# Nanobody variants against a MAGI3 PDZ domain

The target is a PDZ domain from Xenopus tropicalis MAGI3 (membrane-associated guanylate kinase, WW and PDZ domain-containing protein 3): TIPLLKGPKGFGFAIADSPMGQKVKMILDSQWCPGLQKGDVIKEICHQNVQNLTHIQVVEVLKQFPVGAEVPLLILR

The starting binder is a 122-residue nanobody (VHH): EVQLLESGGGEVQPGGSLRLSCAASGFTFSDYAMLWYRQAPGKQREWVSTIASGGITGYAESVKGRFTISRDNAKNTLYLQMSSLRAEDTAVYYCAKNGVSKGGRPTGSISWGQGTLVTVKP

Folding the sequences together gives this model.
């Protein structure tokens, strides 16, 4: 469970497809995603399972939050 | 019902300081991130700062190093300490409550206060 903050340019990480869901490909700015690591698989966003969503769908979910919002992320490591 | 009541706005000269407060009620304050936004005349509302339910802080680049967000969970109060104020900081400042609690379900929208005016004059 990682408490994300949405910064002006997003949450500060990039994702890619993996067999178990979207995987963190790169950390771009860790101040918005403290504790998130490359290779983490995203299981839930705001307590909703997103493992069955496509890359584009997960990106759309993350885009809907306003700048400054705290978003709980559950990861598999 | 959620209530957010800002105070502490006023006139100040460039380089001056002000402390804004936001009294919160109608929800479990400690479970939510709290935010400050501002809106200058003729501009879109912009994010200023957030303090997470766990205490981690974030700031817009334009205020980093000059503004400090803090909270007092015992008093259900959010603060913004503003220093080294500039003319471009003139705006109505809004207290806001995150739409999702630290362990809760997504609830959608941020809740807003009514705002407090800060004017930085020469």
């Amino acid at each position: 469970t990682i408490p994300l903050l949405k910064g002006p340019k997003g949450f500060g990480f990039a994702i890619a497809d993996s067999p178990m869901g979207q995987k963190v490909k790169m950390i771009l700015d860790s101040q918005w995603c403290p504790g998130l690591q490359k290779g983490d698989v995203i299981k839930e966003i705001c307590h909703q399972n997103v493992q069955n969503l496509t890359h584009i769908q997960v990106v759309e979910v993350l885009k809907q939050f306003p700048v400054g919002a705290e978003v709980p992320l559950l990861i598999l490591r | 019902e959620v209530q957010l009541l800002e105070s502490g706005g006023g006139e100040v000269q460039p380089g001056g300081s002000l402390r804004l407060s936001c009294a919160a009620s109608g929800f479990t304050f400690s479970d939510y991130a709290m935010l400050w936004y501002r809106q200058a005349p003729g501009k879109q509302r912009e994010w200023v700062s957030t303090i997470a339910s766990g205490g981690i802080t974030g700031y817009a680049e334009s205020v980093k190093g000059r503004f400090t967000i803090s909270r007092d969970n015992a008093k259900n109060t959010l603060y913004l300490q503003m220093s080294s104020l500039r003319a471009e900081d003139t705006a109505v400042y809004y207290c806001a409550k995150n739409g999702v609690s630290k362990g809760g379900r997504p609830t959608g929208s941020i809740s807003w206060g009514q705002g407090t005016l800060v004017t930085v004059k020469p």

The site on the target includes the strand residues Gly68, Ala69 and Glu70 and the nonpolar loop stretch before them, Phe65 to Val67. Around these lie Pro3, Leu5, Pro8, Pro34 and Pro72, the helical Gln31 and Trp32, and a loop carrying Cys46 and His47.

All structures and outcomes here are computed predictions, and none comes from an experiment. Numbering is sequential along each chain and follows no antibody scheme. Each candidate is compared with its parent, the best design so far.

## The binder's three CDR loops

Candidate 1 carries G104F, which puts an aromatic ring in place of a CDR3 glycine. The starting design has no reliable placement on the target, so the glycine has no assignable contacts. The mutation is predicted to be deleterious. The placement stays uncertain, leaving no contacts to explain the decline.

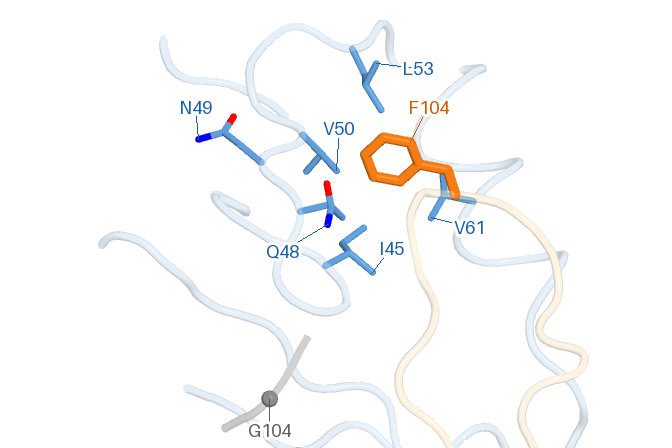
G104F is shown with the parent overlaid on the new pose, the old residue in gray, the new one in orange, and target Ile45, Gln48, Asn49, Val50, Leu53 and Val61 in blue. These views use one predicted model apiece and draw its polar contacts as dashes; the description keeps to bonds found in a majority of the models.

Candidate 2, Y59R, trades a CDR2 tyrosine, also without known partners, for a positively charged arginine. The exchange is predicted to be neutral. The nanobody still has no well-defined pose, and the starting design remains the parent.

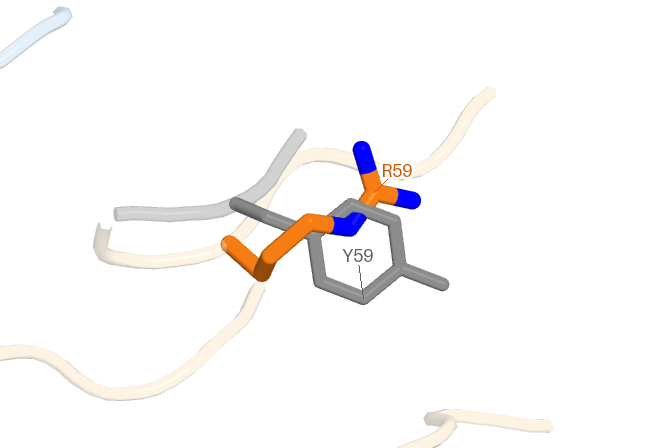
Y59R is shown with no target residue near enough to draw.

In candidate 3, L35N replaces a CDR1 leucine, whose contacts are likewise undefined, with a polar amide of similar size. This is a poorer predicted binder. Losing nonpolar surface may be the cost, but there is no dependable pose to check that against.

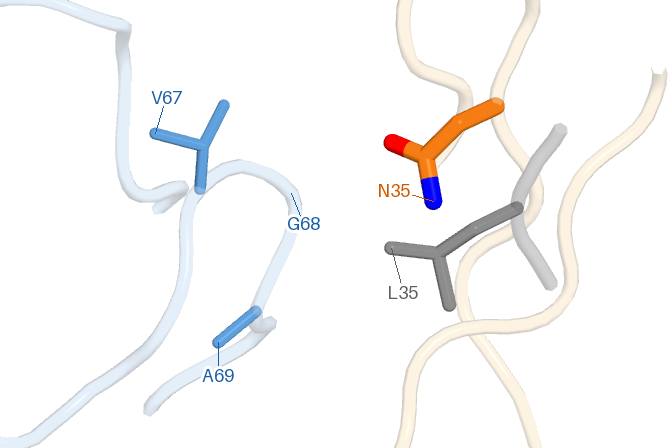
L35N appears beside target Val67, Gly68 and Ala69.

Candidate 4 changes a glycine and a proline in CDR3, G99M/P106Q, neither with assignable contacts. It is a better predicted binder and becomes the parent. The complex now has a defined pose, with binder Met99 resting against target Phe65 and Ala69 and binder Gln106 making no consistent contact. A flexible, nonpolar methionine plausibly suits that patch. However, replacing glycine and proline also alters the shapes a loop can take, and neither mutation is tested alone, so the gain belongs to the pair.

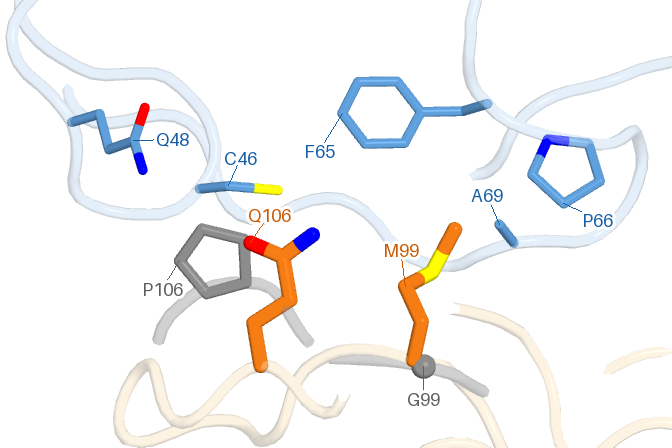
G99M/P106Q is drawn with target Cys46, Gln48, Phe65, Pro66 and Ala69.

## CDR2 and the edges of the site

Candidate 5, S53T, adds a methyl group to binder Ser53, which only grazes target Glu70. The predicted effect is neutral, and the mutation is not carried forward. Thr53 meets Glu70 just as lightly as serine does. Binder Thr50 gains contact with target Gly68, and binder Val100 with target Cys46, without a clear benefit.

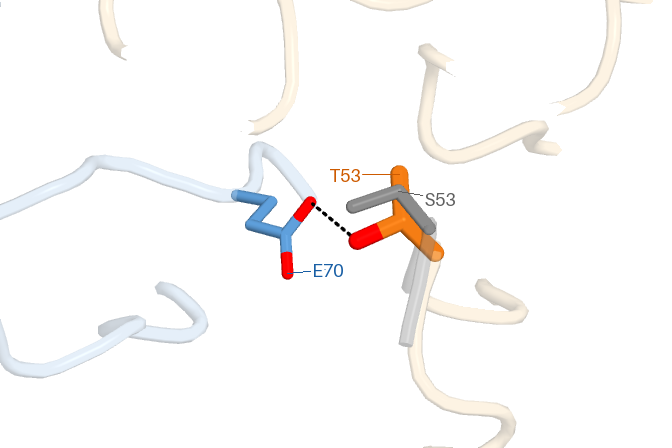
S53T is shown next to target Glu70.

Candidate 6 introduces I56R at a CDR2 isoleucine that has no lasting contact with the target. The mutation is predicted to be beneficial and joins the parent. Arg56 hydrogen-bonds to the backbone of target Pro3 and Gln31 and lies against Pro34, while binder Val100 picks up target Cys46. Arginine's reach and its hydrogen-bond donors probably let it link parts of the target that isoleucine cannot engage. Backbone carbonyls can accept such bonds, so no acidic partner is needed.

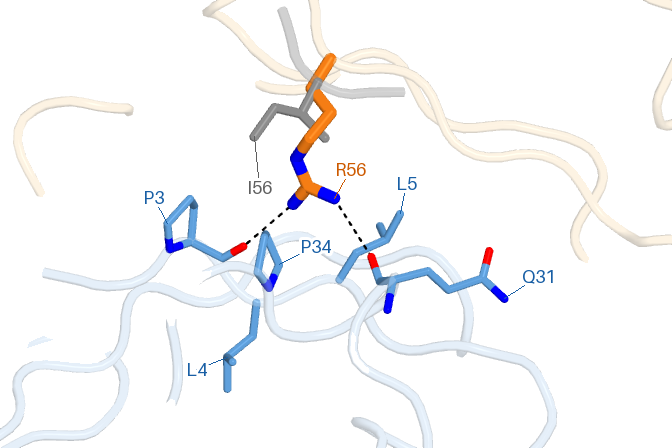
I56R is drawn among target Pro3, Leu4, Leu5, Gln31 and Pro34.

## The target's Phe65 to Glu70 stretch

Candidate 7, I110K, places a lysine where a CDR3 isoleucine leans on target Pro66. The result is a poorer predicted binder. Lys110 finds no stable partner, and binder Met99 loses target Ala69, although the backbone of binder Gly103 gains a hydrogen bond to target His47. The lost nonpolar packing seems to outweigh the added bond.

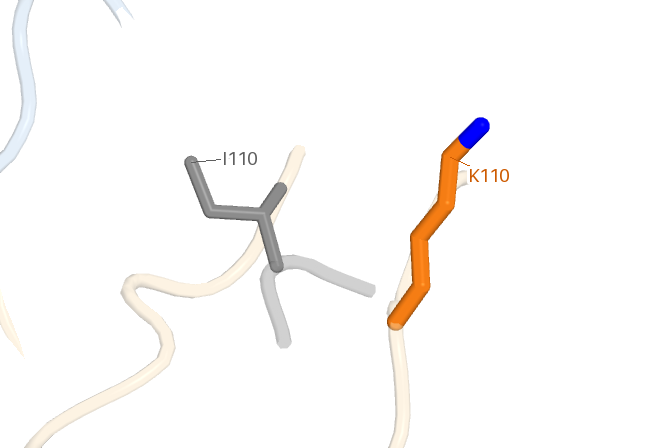
I110K is shown with the parent overlaid on the new pose and no target residue close enough to draw.

Candidate 8 is T50Q. In the parent, Thr50 of CDR2 sits against target Leu5 and hydrogen-bonds to the backbone of target Gly68. The mutation is predicted to be strongly deleterious, and the nanobody can no longer be placed reliably. Glutamine can also form hydrogen bonds, but its polar group lies farther from the main chain and probably overshoots the position that threonine's hydroxyl fills.

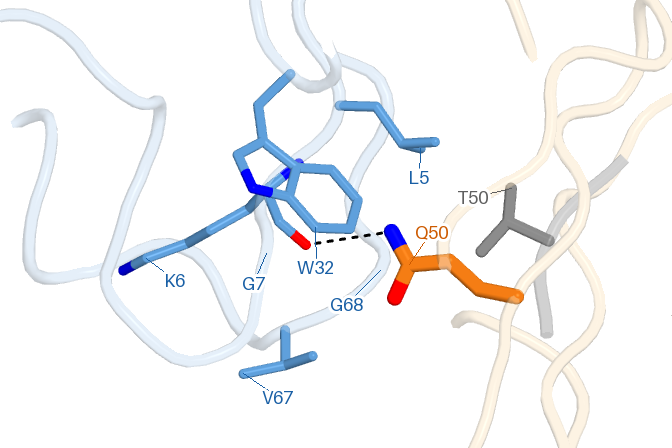
T50Q appears with target Leu5, Lys6, Gly7, Trp32, Val67 and Gly68.

Candidate 9, N98K, alters a CDR3 asparagine that contacts target Glu70 and hydrogen-bonds to its backbone. It is a far poorer predicted binder, with no trustworthy pose. Lysine near glutamate looks attractive on charge alone, but the parent's bond is to the main chain, and a long amine is unlikely to reproduce the geometry of a short amide.

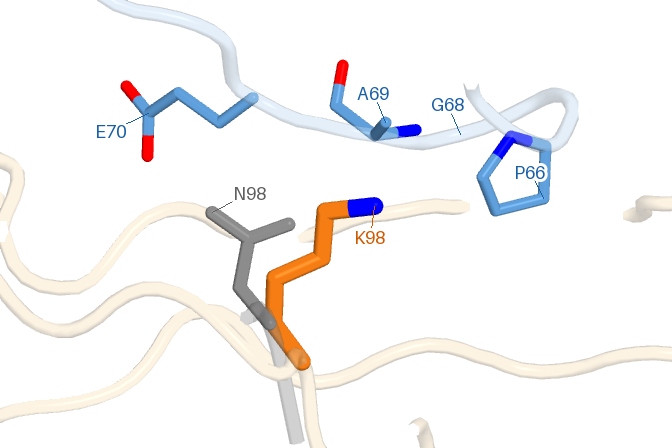
N98K is shown with target Pro66, Gly68, Ala69 and Glu70.

In candidate 10, A33H puts an imidazole ring on the CDR1 alanine that touches target Glu70. The prediction is strongly deleterious, and the pose becomes uncertain. A methyl group already reaches the target here, so there is probably too little room for a ring.

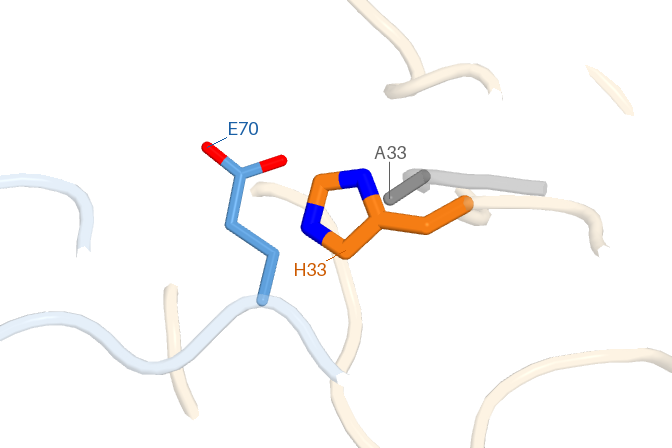
A33H is drawn beside target Glu70.

Candidate 11 combines T50Y/R105L. Binder Thr50 engages target Leu5 and the Gly68 backbone, whereas Arg105 in CDR3 only brushes target His47. Together the mutations give a much poorer predicted binder that lacks a settled pose. Crowding by tyrosine would agree with the T50Q result, but the contribution of Leu105 cannot be separated out.

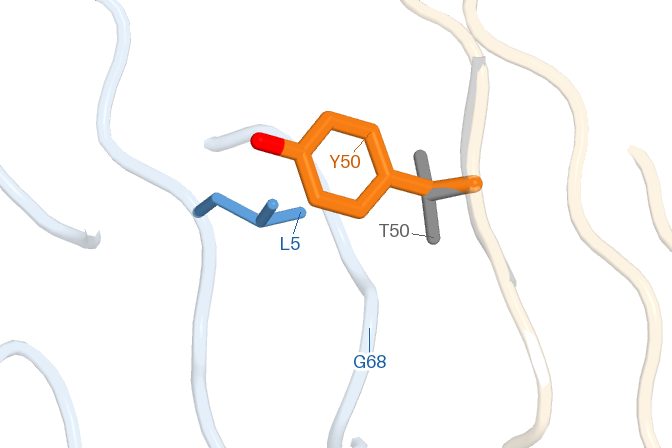
T50Y is shown near target Leu5 and Gly68, with the variant overlaid on the parent's pose.

Candidate 12, L35Y, changes the CDR1 leucine that in this parent lies against target Gly68. The mutation is predicted to be highly deleterious. No reliable pose remains, perhaps because a close approach to glycine leaves little space for tyrosine. Taken with L35N in the starting design, this suggests that both size and nonpolar character matter here.

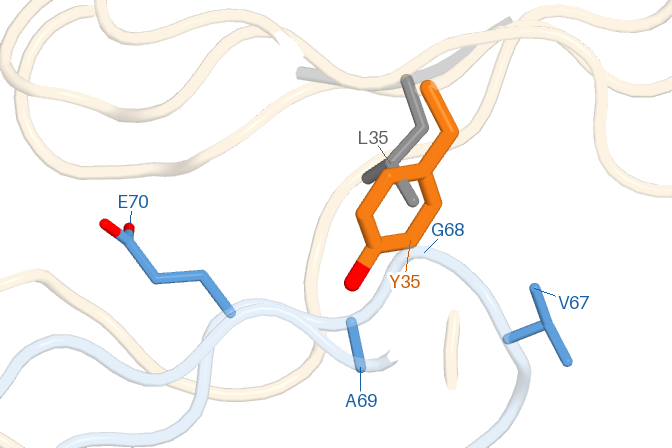
L35Y appears alongside target Val67, Gly68, Ala69 and Glu70.

Candidate 13 makes neighboring CDR3 positions basic with N98R/M99K. Binder Asn98 bonds to the backbone of target Glu70, and binder Met99 covers target Phe65 and Ala69. This candidate is a far poorer predicted binder, and its placement is unresolved. Arginine may break the backbone bond, as suspected for N98K, and lysine may bring charge onto a nonpolar patch. Either or both could be responsible.

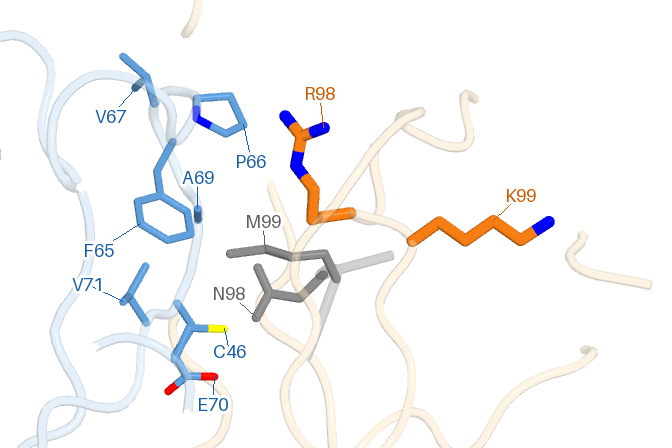
N98R/M99K is drawn with target Cys46, Phe65, Pro66, Val67, Ala69, Glu70 and Val71.

## Around target Glu70 and His47

Candidate 14 applies S53T to the current parent, which carries Arg56 and whose Ser53 still only skims target Glu70. This time the mutation is predicted to be beneficial, and it is kept. Thr53 hydrogen-bonds to Glu70 through both its backbone and its side chain. Binder Thr50 also gains packing with target Gly68, binder Asn98 meets target Ala69, and the backbone of binder Gly103 bonds to target His47. Only I56R distinguishes this sequence from candidate 5, so Arg56 may hold CDR2 where threonine can make these bonds.

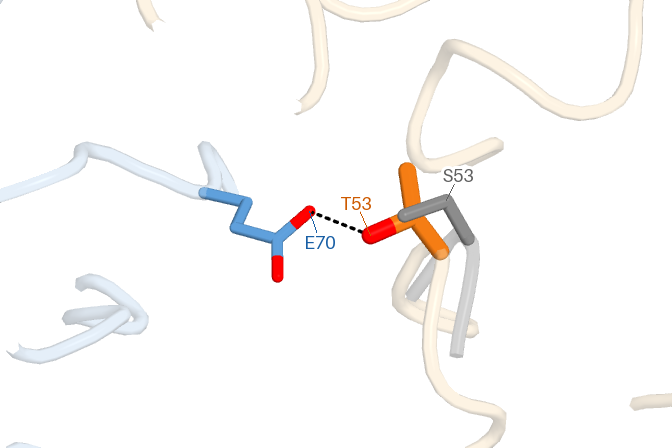
S53T is shown with target Glu70.

Candidate 15, R105S, shortens the CDR3 arginine that makes glancing contact with target His47. It is a better predicted binder and takes over as parent. Ser105 has no persistent target contact, so the contacts do not explain the gain.

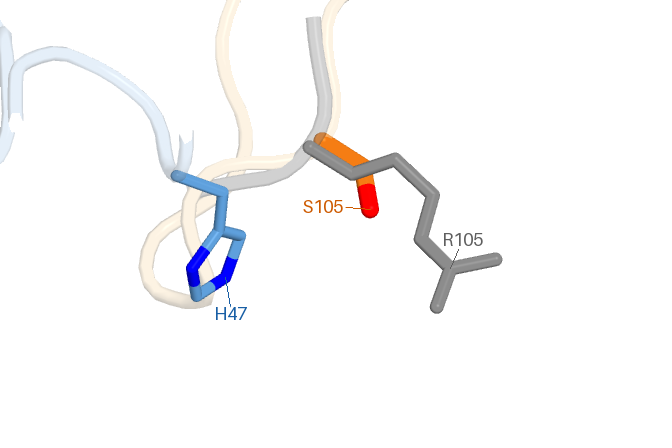
R105S is drawn near target His47.

## Between target Leu5 and Gly68

Candidate 16 carries T50N. Binder Thr50 now rests on both target Leu5 and Gly68 and keeps its hydrogen bond to the Gly68 backbone. Asparagine is predicted to be strongly deleterious, leaving no dependable pose. It is close to threonine in size, which suggests that the particular arrangement of hydroxyl and methyl matters as well as bulk.

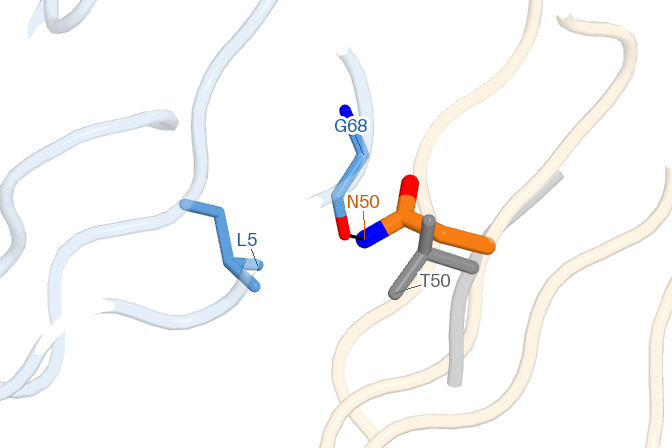
T50N appears with target Leu5 and Gly68.

Candidate 17, T50L, offers the same target residues a purely nonpolar side chain in place of threonine. It is a much poorer predicted binder. The nanobody shifts, and Leu50 meets target Trp32 instead. The backbones of binder Gly54 and Tyr59 bond to target Glu70 and Gln31, respectively, and binder Arg56 reaches target Leu5. In exchange, binder Ala33, Leu35 and Tyr37 lose their respective contacts with target Glu70, Gly68 and the Val67 backbone. Leucine is larger and lacks a hydroxyl, so it probably cannot support the original seating, and the new contacts do not appear to compensate.

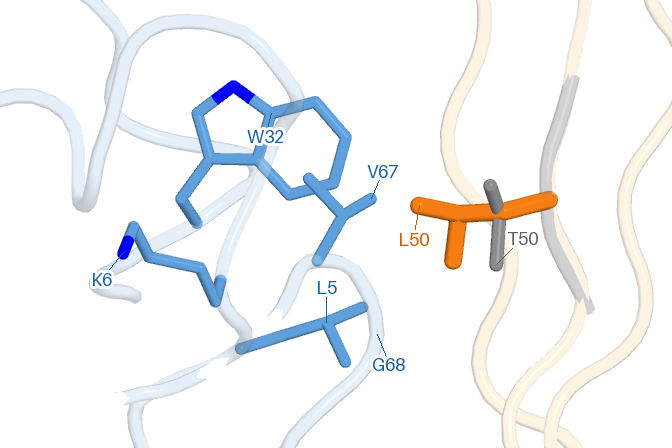
T50L is shown with target Leu5, Lys6, Trp32, Val67 and Gly68, with the parent overlaid on the new pose.

## The whole interface

The best design is candidate 15, which carries S53T/I56R/G99M/R105S/P106Q. It is a far better predicted binder than the start, and its interface is modelled with confidence.

Its sequence is: EVQLLESGGGEVQPGGSLRLSCAASGFTFSDYAMLWYRQAPGKQREWVSTIATGGRTGYAESVKGRFTISRDNAKNTLYLQMSSLRAEDTAVYYCAKNMVSKGGSQTGSISWGQGTLVTVKP

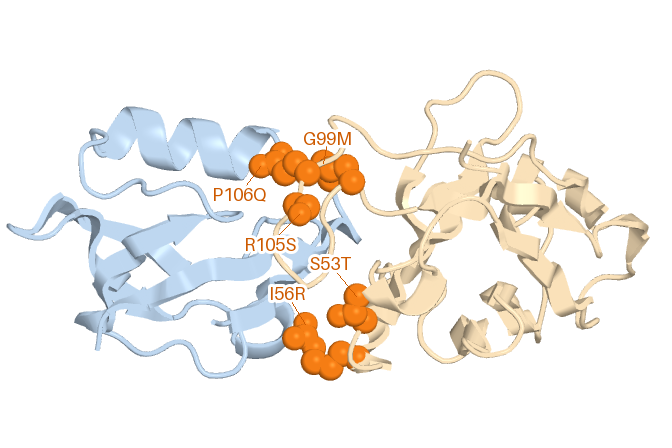
The final complex is shown with the target in pale blue, the binder in pale orange, and side chains that differ from the start as orange spheres.

The predictions favor a close fit along the target's Phe65 to Glu70 stretch, with hydrogen bonds to its backbone. On the binder, that means threonine at 50 for target Gly68, a short amide at 98 for target Glu70, a small residue at 33 and a medium nonpolar one at 35. Framework Tyr37 bonds to the target's Val67 backbone, and framework Trp47 covers target Pro8, Trp32, Val67 and Gly68, though neither position is varied here.

Around this core, the favored design keeps nonpolar CDR3 side chains against nonpolar target residues: Met99 on Phe65 and Pro66, Val100 on Cys46 and Pro72, and Ile110 on Pro66. Binder Gln106 and Gly103 meet target Cys46 and His47 in the final model. The predictions also favor a long hydrogen-bond donor, arginine, at binder position 56, threonine at 53 once that arginine is present, and serine over arginine at 105.

They argue against rings at binder positions 33 and 35, every tested replacement for Thr50, and lysine at 110. They also disfavor long basic side chains at 98, even with the target's acidic Glu70 close by.